Side-chain edits in a minibinder against a helix-turn-helix domain-containing protein

The target, a helix-turn-helix domain-containing protein: MFRKDAGQNAPLLRHKTKGKSRIMNQNQAKEYYEKLFVNYPDVLSVEEATTLLGFKSQTAIIRRIHQHRIRCLKVGRSFMIPKEYLIDYLLDS

The starting design, an 85-residue minibinder: MSIDEMIEDLDMMIAIMKILMKRLKELEKESRIAKKLPKKERRKAEKAIRKETKKIRRRLRKIEKILGKLVMELVKEMRKELAKQ

Here is the predicted structure of the unmutated complex.
Amino acid sequence: MFRKDAGQNAPLLRHKTKGKSRIMNQNQAKEYYEKLFVNYPDVLSVEEATTLLGFKSQTAIIRRIHQHRIRCLKVGRSFMIPKEYLIDYLLDS
Amino acid sequence: MSIDEMIEDLDMMIAIMKILMKRLKELEKESRIAKKLPKKERRKAEKAIRKETKKIRRRLRKIEKILGKLVMELVKEMRKELAKQ
């Protein structure tokens, strides 16, 4: 699964290795995502964020924005989404 | 919109402006490095730098337009709260 929603259970980054799951510290997990998304700009459009998170449509991003799960700035019809906040969303999922 | 909500929006605008301005400084450095490249590589790098610079400046202008309105509205609401003393 490319993305996980944050729920009542605290989300953890998971490796596919069965049997023993280790919790990456927040700095290690953040560095992992920063390297994974190095080719994305530091401020993204909705289209770019949709691709980064692996969603099939922009509606999914907009829903998370309305739910206050993804922090961003809306200026007119444009969304400006810091990459750091998308990584924060993934870390809180 | 409450004063707290306006402050949160202002903080977000400032954070995004800082990110964009930092990227502009990085692009300026990349432009200086690009001038030392062979002609074909230089043209490609300079075109990419100009394209990204235009995007960033357009975003900064959009933020600047709403920033002034937000500051004026914040001042207005703060004056209303002080007048209730």

The site centres on the target's nonpolar strand residues L73, V75 and M80, along with V43 and P82 from its loops. Around them lie polar and charged residues, including D42, E48, R71 and Y85. The binder meets this surface with M12, M13, I16, I19 and L20 on its first helix, and R59, K62, I63 and I66 on its second. All structures and binding outcomes here come from prediction, and none has been measured. Every edit is to the binder, and each variant is made from the best design so far and compared with it.

The first variant combines L27M on the first helix with R58K on the second. Neither original residue has a steady contact with the target. The pair pushes predicted binding downward and is dropped. The variant cannot be placed reliably on the target, and the contacts do not explain why such conservative edits hurt.

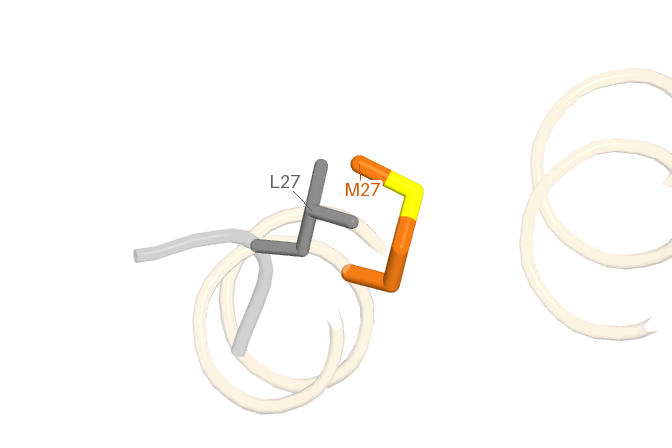
L27M, with no target residue close enough to draw; close-ups show the old side chain in gray, the new one in orange and target residues in blue. Dashes in these pictures mark polar contacts in a single prediction; the text follows the consensus of the predictions, so the two can differ.

The next variant pairs I16Y with R59F. I16 nestles among the target's V43, L73, M80 and P82, while R59 touches V43 and M80 and hydrogen-bonds to the V43 backbone. Predicted binding is far worse than for the best design so far, and neither edit is kept. No dependable pose emerges. Tyrosine may crowd a snug space, and phenylalanine cannot make the hydrogen bond, but their effects cannot be separated here.

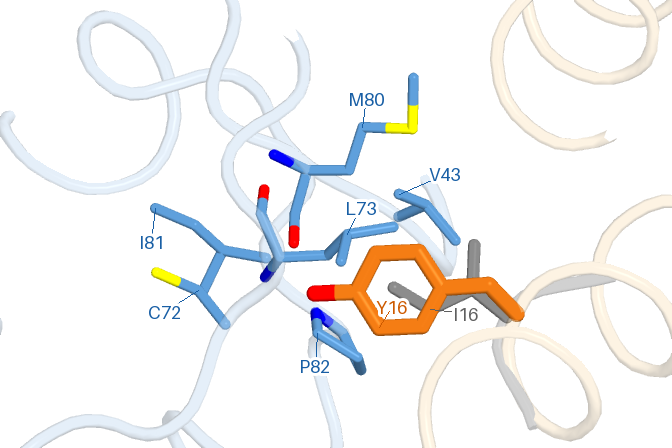
I16Y laid onto the earlier design's pose, with target V43, C72, L73, M80, I81 and P82.

R59H changes only the arginine that bonds to the target's V43 backbone. The computed outcome is a loss of binding, so R59 stays. The modelled complex is uncertain, but a short, rigid histidine may be unable to reach the same backbone atom.

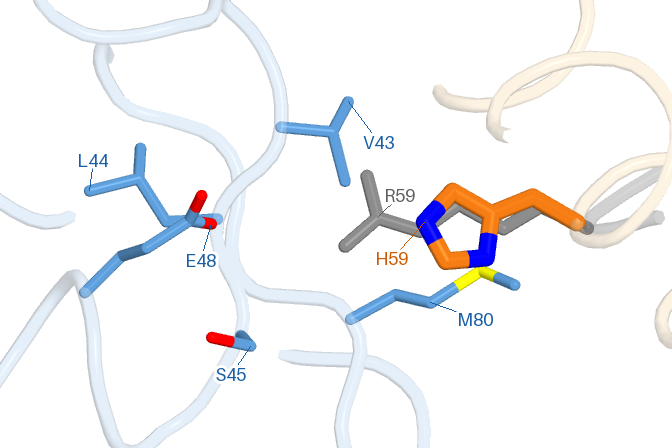
R59H beside target V43, L44, S45, E48 and M80.

M12Y replaces a first-helix methionine that lies against the target's R71, C72, L73 and Y85. With this edit, the target is expected to be held far more weakly, and M12 is retained. There is no trustworthy pose to inspect. Plausibly, methionine bends to follow this surface in a way that a flat ring cannot.

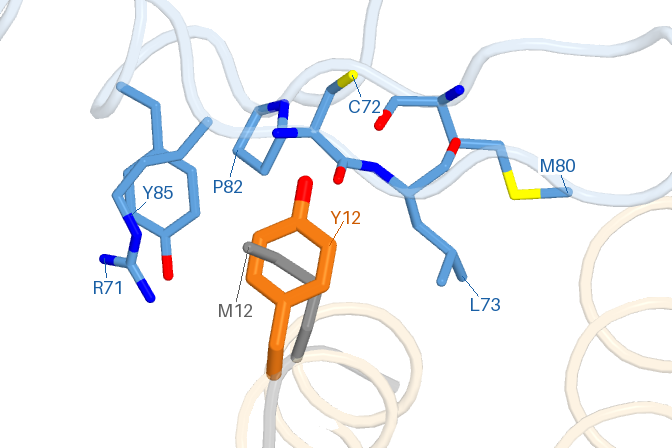
M12Y laid onto the earlier design's pose, with target R71, C72, L73, M80, P82 and Y85.

R59A cuts the side chain that touches the target's V43 and M80 down to a methyl group. With it applied, predicted binding is reduced, and the edit is set aside. The binder's placement is again unclear. Alanine has no side-chain hydrogen-bond donor and little surface for packing, so it probably gives up both of arginine's roles.

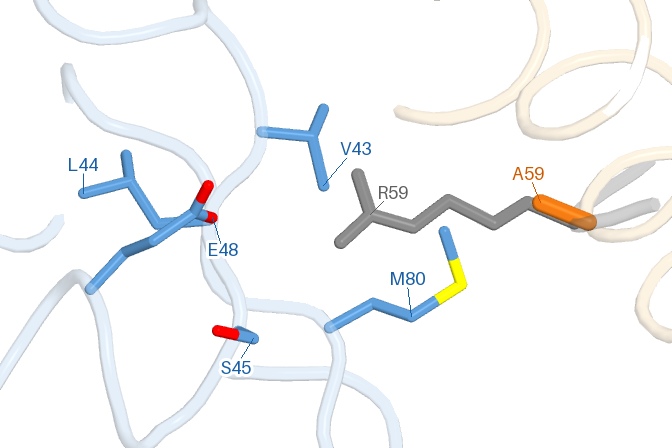
R59A beside target V43, L44, S45, E48 and M80.

I63H and I66V come together on the second helix, where I63 rests on the target's L73 and M80, and I66 on V75. When they are introduced, modelled binding declines sharply, and both isoleucines stay. No convincing arrangement is found. A polar ring and a shorter side chain may cover the nonpolar strands poorly, though neither can be blamed individually.

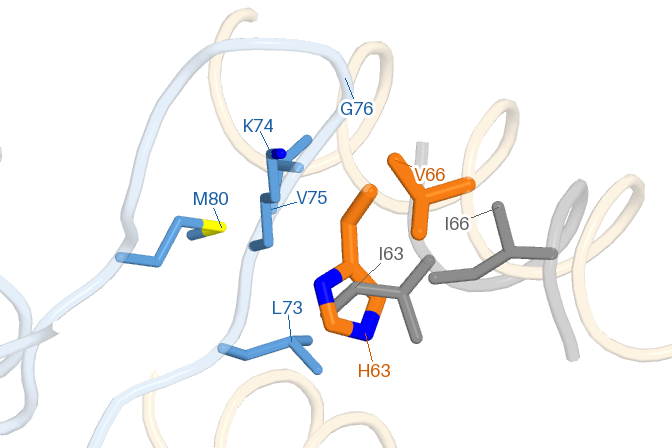
I63H and I66V with target L73, K74, V75, G76 and M80.

K55R swaps one positive residue for another on the second helix, where the lysine makes no lasting contact with the target. The edit pushes predicted binding strongly upward, and this becomes the best design so far. R55 forms a salt bridge with the target's E48. Since the charge is unchanged, the likely advantage is arginine's longer reach and its flat guanidinium group, which pairs well with a carboxylate. The binder's E26 also ends up near the target's D42, a meeting of like charges that does not cancel the gain.

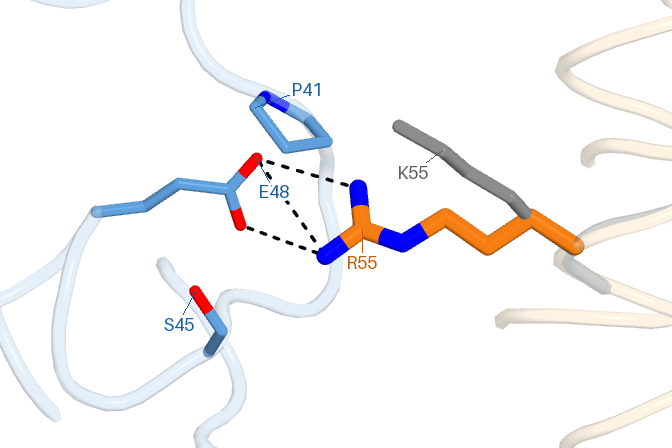
K55R with target P41, S45 and E48.

I33K on the first helix and L67F on the second alter two residues that have no steady partner on the target. Predicted binding is better than for the best design so far, and both are carried forward with R55. Neither new residue engages the target, so the contacts explain neither the gain nor which edit supplies it.

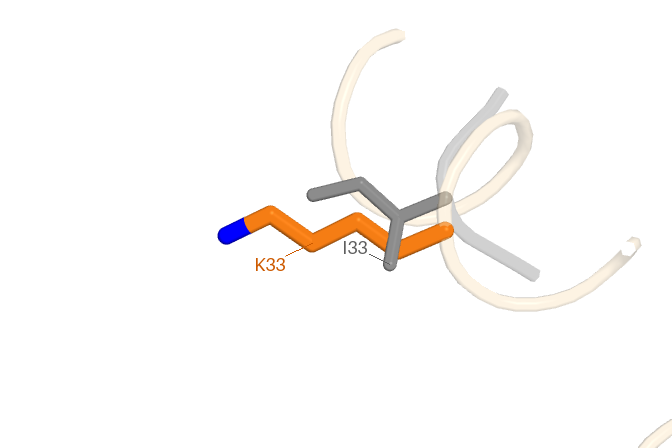
I33K, with no target residue near enough to draw.

E52F puts an aromatic ring in place of a second-helix glutamate that lacks any consistent target contact. The computed outcome is a large loss of binding, and E52 remains. The variant has no reliable pose, and the contacts offer no reason for the loss.

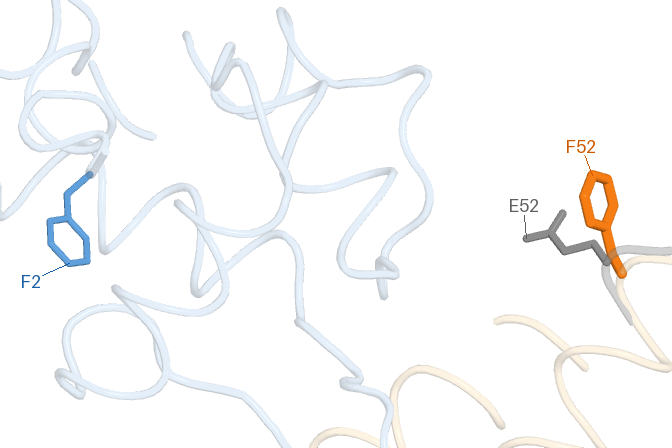
E52F with target F2.

R55A removes the side chain that pairs with the target's E48. Should it be adopted, the target is predicted to be held far more weakly, so R55 stays. Alanine makes no steady contact, and the binder's E26 is no longer close to the target's D42. Relieving that possible repulsion apparently falls well short of repaying the lost salt bridge.

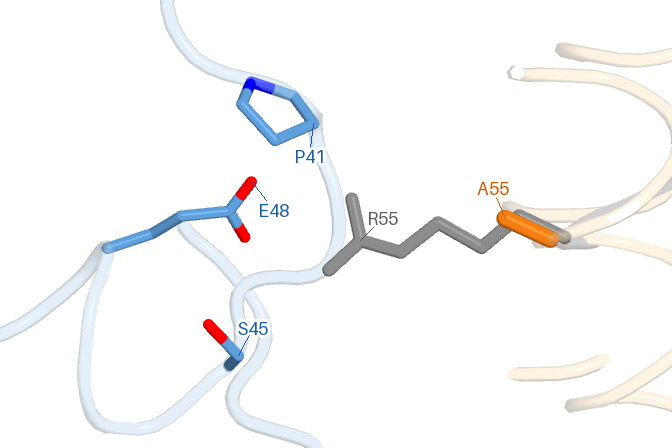
R55A with target P41, S45 and E48.

I16T places a smaller, polar residue where isoleucine meets the target's V43, L73, M80 and P82. With it applied, modelled binding is greatly reduced, and the edit is discarded. No pose is firm enough to show new contacts. Threonine keeps isoleucine's branched shape, but probably underfills the space while bringing a hydroxyl into nonpolar surroundings.

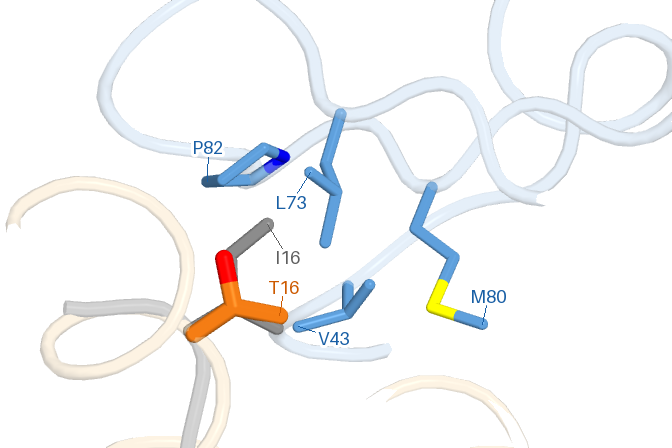
I16T among target V43, L73, M80 and P82.

R59Q substitutes a neutral amide for the arginine that bonds to the target's V43 backbone and leans on V43 and M80. When it is introduced, predicted binding improves, and Q59 joins the best design so far. Glutamine keeps the hydrogen bond and the M80 contact. Meanwhile the binder's R55, one helical turn away, gains a contact with the target's P41 and its own hydrogen bond to the V43 backbone. A smaller, uncharged neighbour may let R55 settle closer. Position 59 seems to need a well-placed hydrogen bond more than a charge.

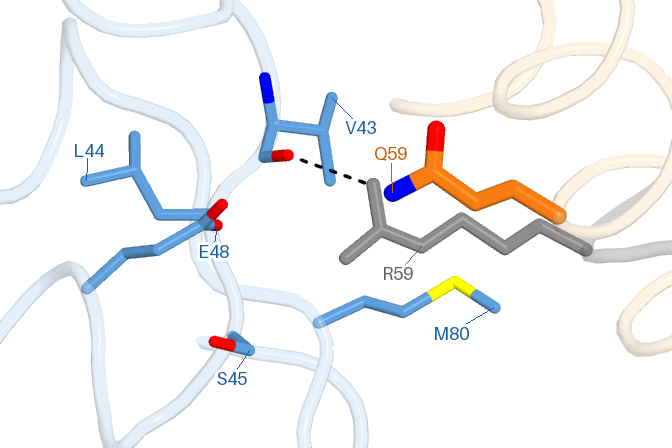
R59Q beside target V43, L44, S45, E48 and M80.

I16F and S31A both fall on the first helix. I16 fills the space by the target's V43, L73, M80 and P82, whereas S31 has no regular contact. Together they push predicted binding steeply downward and are dropped. The complex cannot be modelled with confidence. Crowding by the ring would fit the earlier variant containing I16Y, but neither variant tests an aromatic residue there alone.

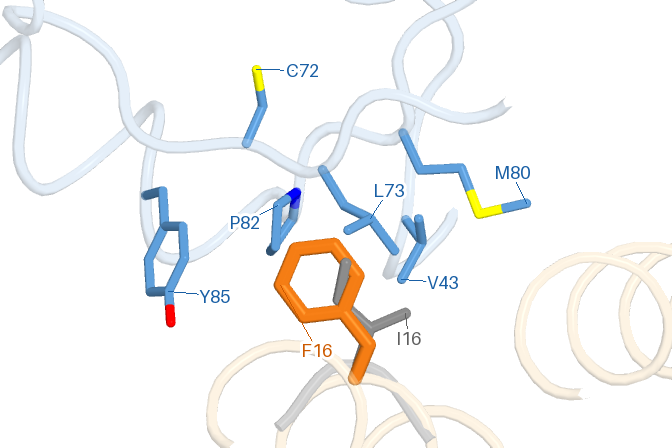
I16F among target V43, C72, L73, M80, P82 and Y85.

D9F and Q59F add a phenylalanine to each helix. D9 only grazes the target's L73, while Q59 bonds to the V43 backbone and touches M80. Computed binding is worse than for the best design so far, so neither is kept. F9 now lies against L73, F59 against V43 and M80, and the binder's K62 gains packing and a hydrogen bond with the target's S78. These additions may fail to offset the lost backbone bond, although D9F could carry a cost of its own.

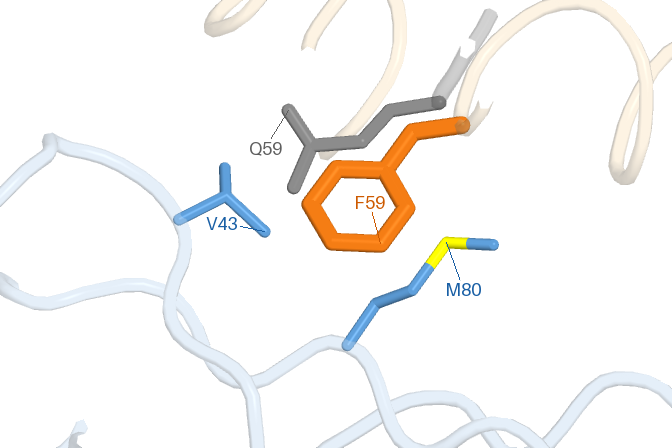
Q59F with target V43 and M80.

I19R brings a positive charge to a first-helix position that now touches the target's P82. The predicted outcome is a large loss of binding, and I19 stays. R19 forms a salt bridge with the target's D42, and the binder shifts. Its E8 and D9 form salt bridges with the target's R71, and its E5 makes a backbone hydrogen bond to that residue, but M12 loses its hold on the target's R71, C72 and L73. The new polar links, which must compete with water, are probably a poor exchange for that packing.

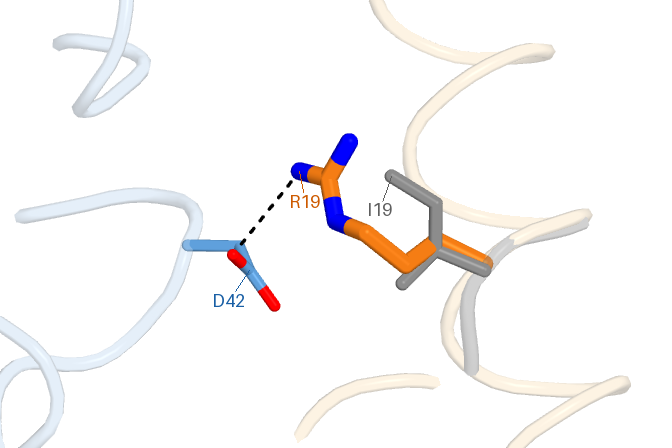
I19R with target D42, the old binder laid onto the new pose.

L37F enlarges a residue in the binder's connecting loop that has no steady target contact. With this edit, the target is expected to be held about equally tightly, and the design keeps L37. Phenylalanine does not engage the target either, which likely accounts for the lack of effect.

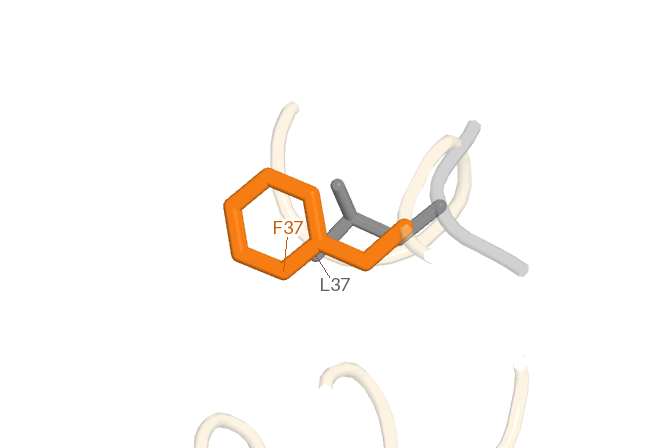
L37F, with no target residue near enough to draw.

Q59W sets a bulky indole where glutamine bonds to the target's V43 backbone and touches M80. With it applied, predicted binding is reduced, and Q59 stays. Tryptophan spreads over the target's V43, L44 and M80 but makes no backbone bond. The binder's I19 and R55 lose their contacts with the target's P82 and P41, respectively, and its E26 is no longer near D42. Extra nonpolar surface again seems unable to replace the hydrogen bond, and the bulk may unsettle neighbouring contacts.

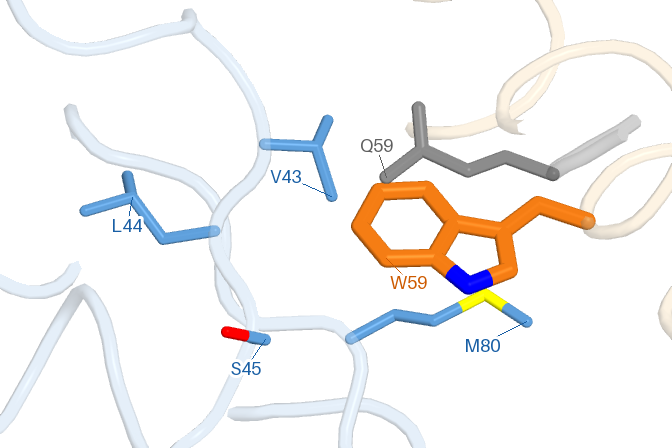
Q59W beside target V43, L44, S45 and M80.

M12W replaces the methionine lying along the target's R71, C72, L73 and Y85. When it is introduced, modelled binding declines sharply, and the edit is not taken up. Tryptophan touches the same residues and also P82, so the contacts alone do not explain the decline. As with tyrosine, a rigid ring may fit less well than a flexible chain.

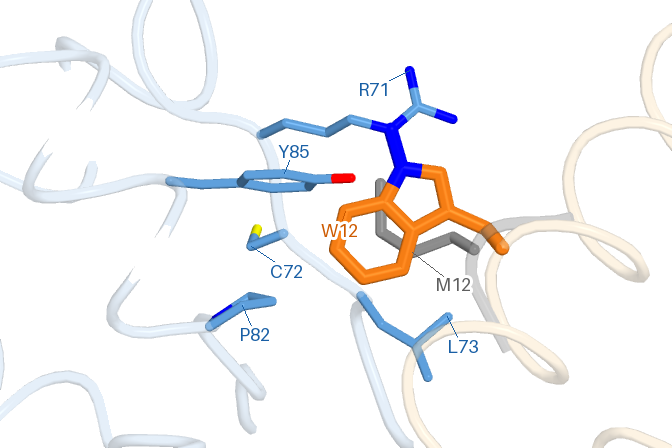
M12W with target R71, C72, L73, P82 and Y85.

The best design overall carries I33K, K55R, R59Q and L67F. It is predicted to bind far better than the start, and its interface is modelled with confidence.

Its sequence is: MSIDEMIEDLDMMIAIMKILMKRLKELEKESRKAKKLPKKERRKAEKAIRKETKRIRRQLRKIEKIFGKLVMELVKEMRKELAKQ

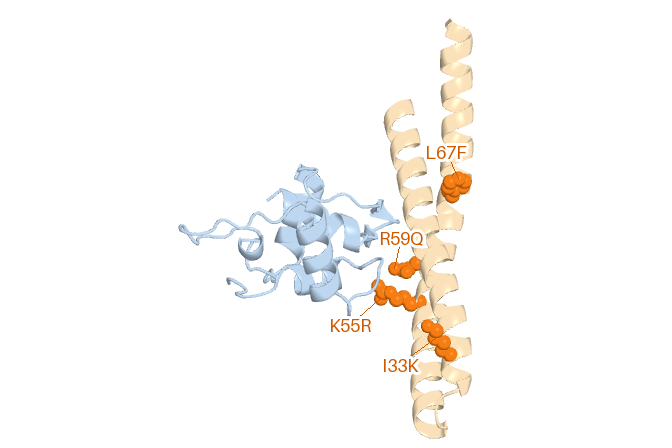
The whole final complex, with the target in pale blue, the binder in pale orange and the side chains that differ from the start as orange spheres.

Against this target, the predictions favor a nonpolar centre built from medium-sized side chains. That means flexible methionine at binder position 12, against the target's R71, C72, L73 and Y85, and isoleucine at 16, among V43, L73, M80 and P82. They also favor keeping the binder's I19 against P82, and its I63 and I66 over M80 and V75, though the latter two are tested only together. Beside this centre, they favor arginine at 55 to pair with the target's E48, and glutamine at 59, with both side chains bonding to the V43 backbone. K33 and F67 help as a pair, for reasons the contacts do not reveal.

The predictions argue against aromatic rings at 12 and 59, and probably at 16, as well as a small polar residue at 16, alanine at 55 or 59, and arginine at 19. Positions without steady contacts, such as 52, are not necessarily free to change. Above all, they favor preserving the central packing and the backbone hydrogen bonds over adding contacts at their expense.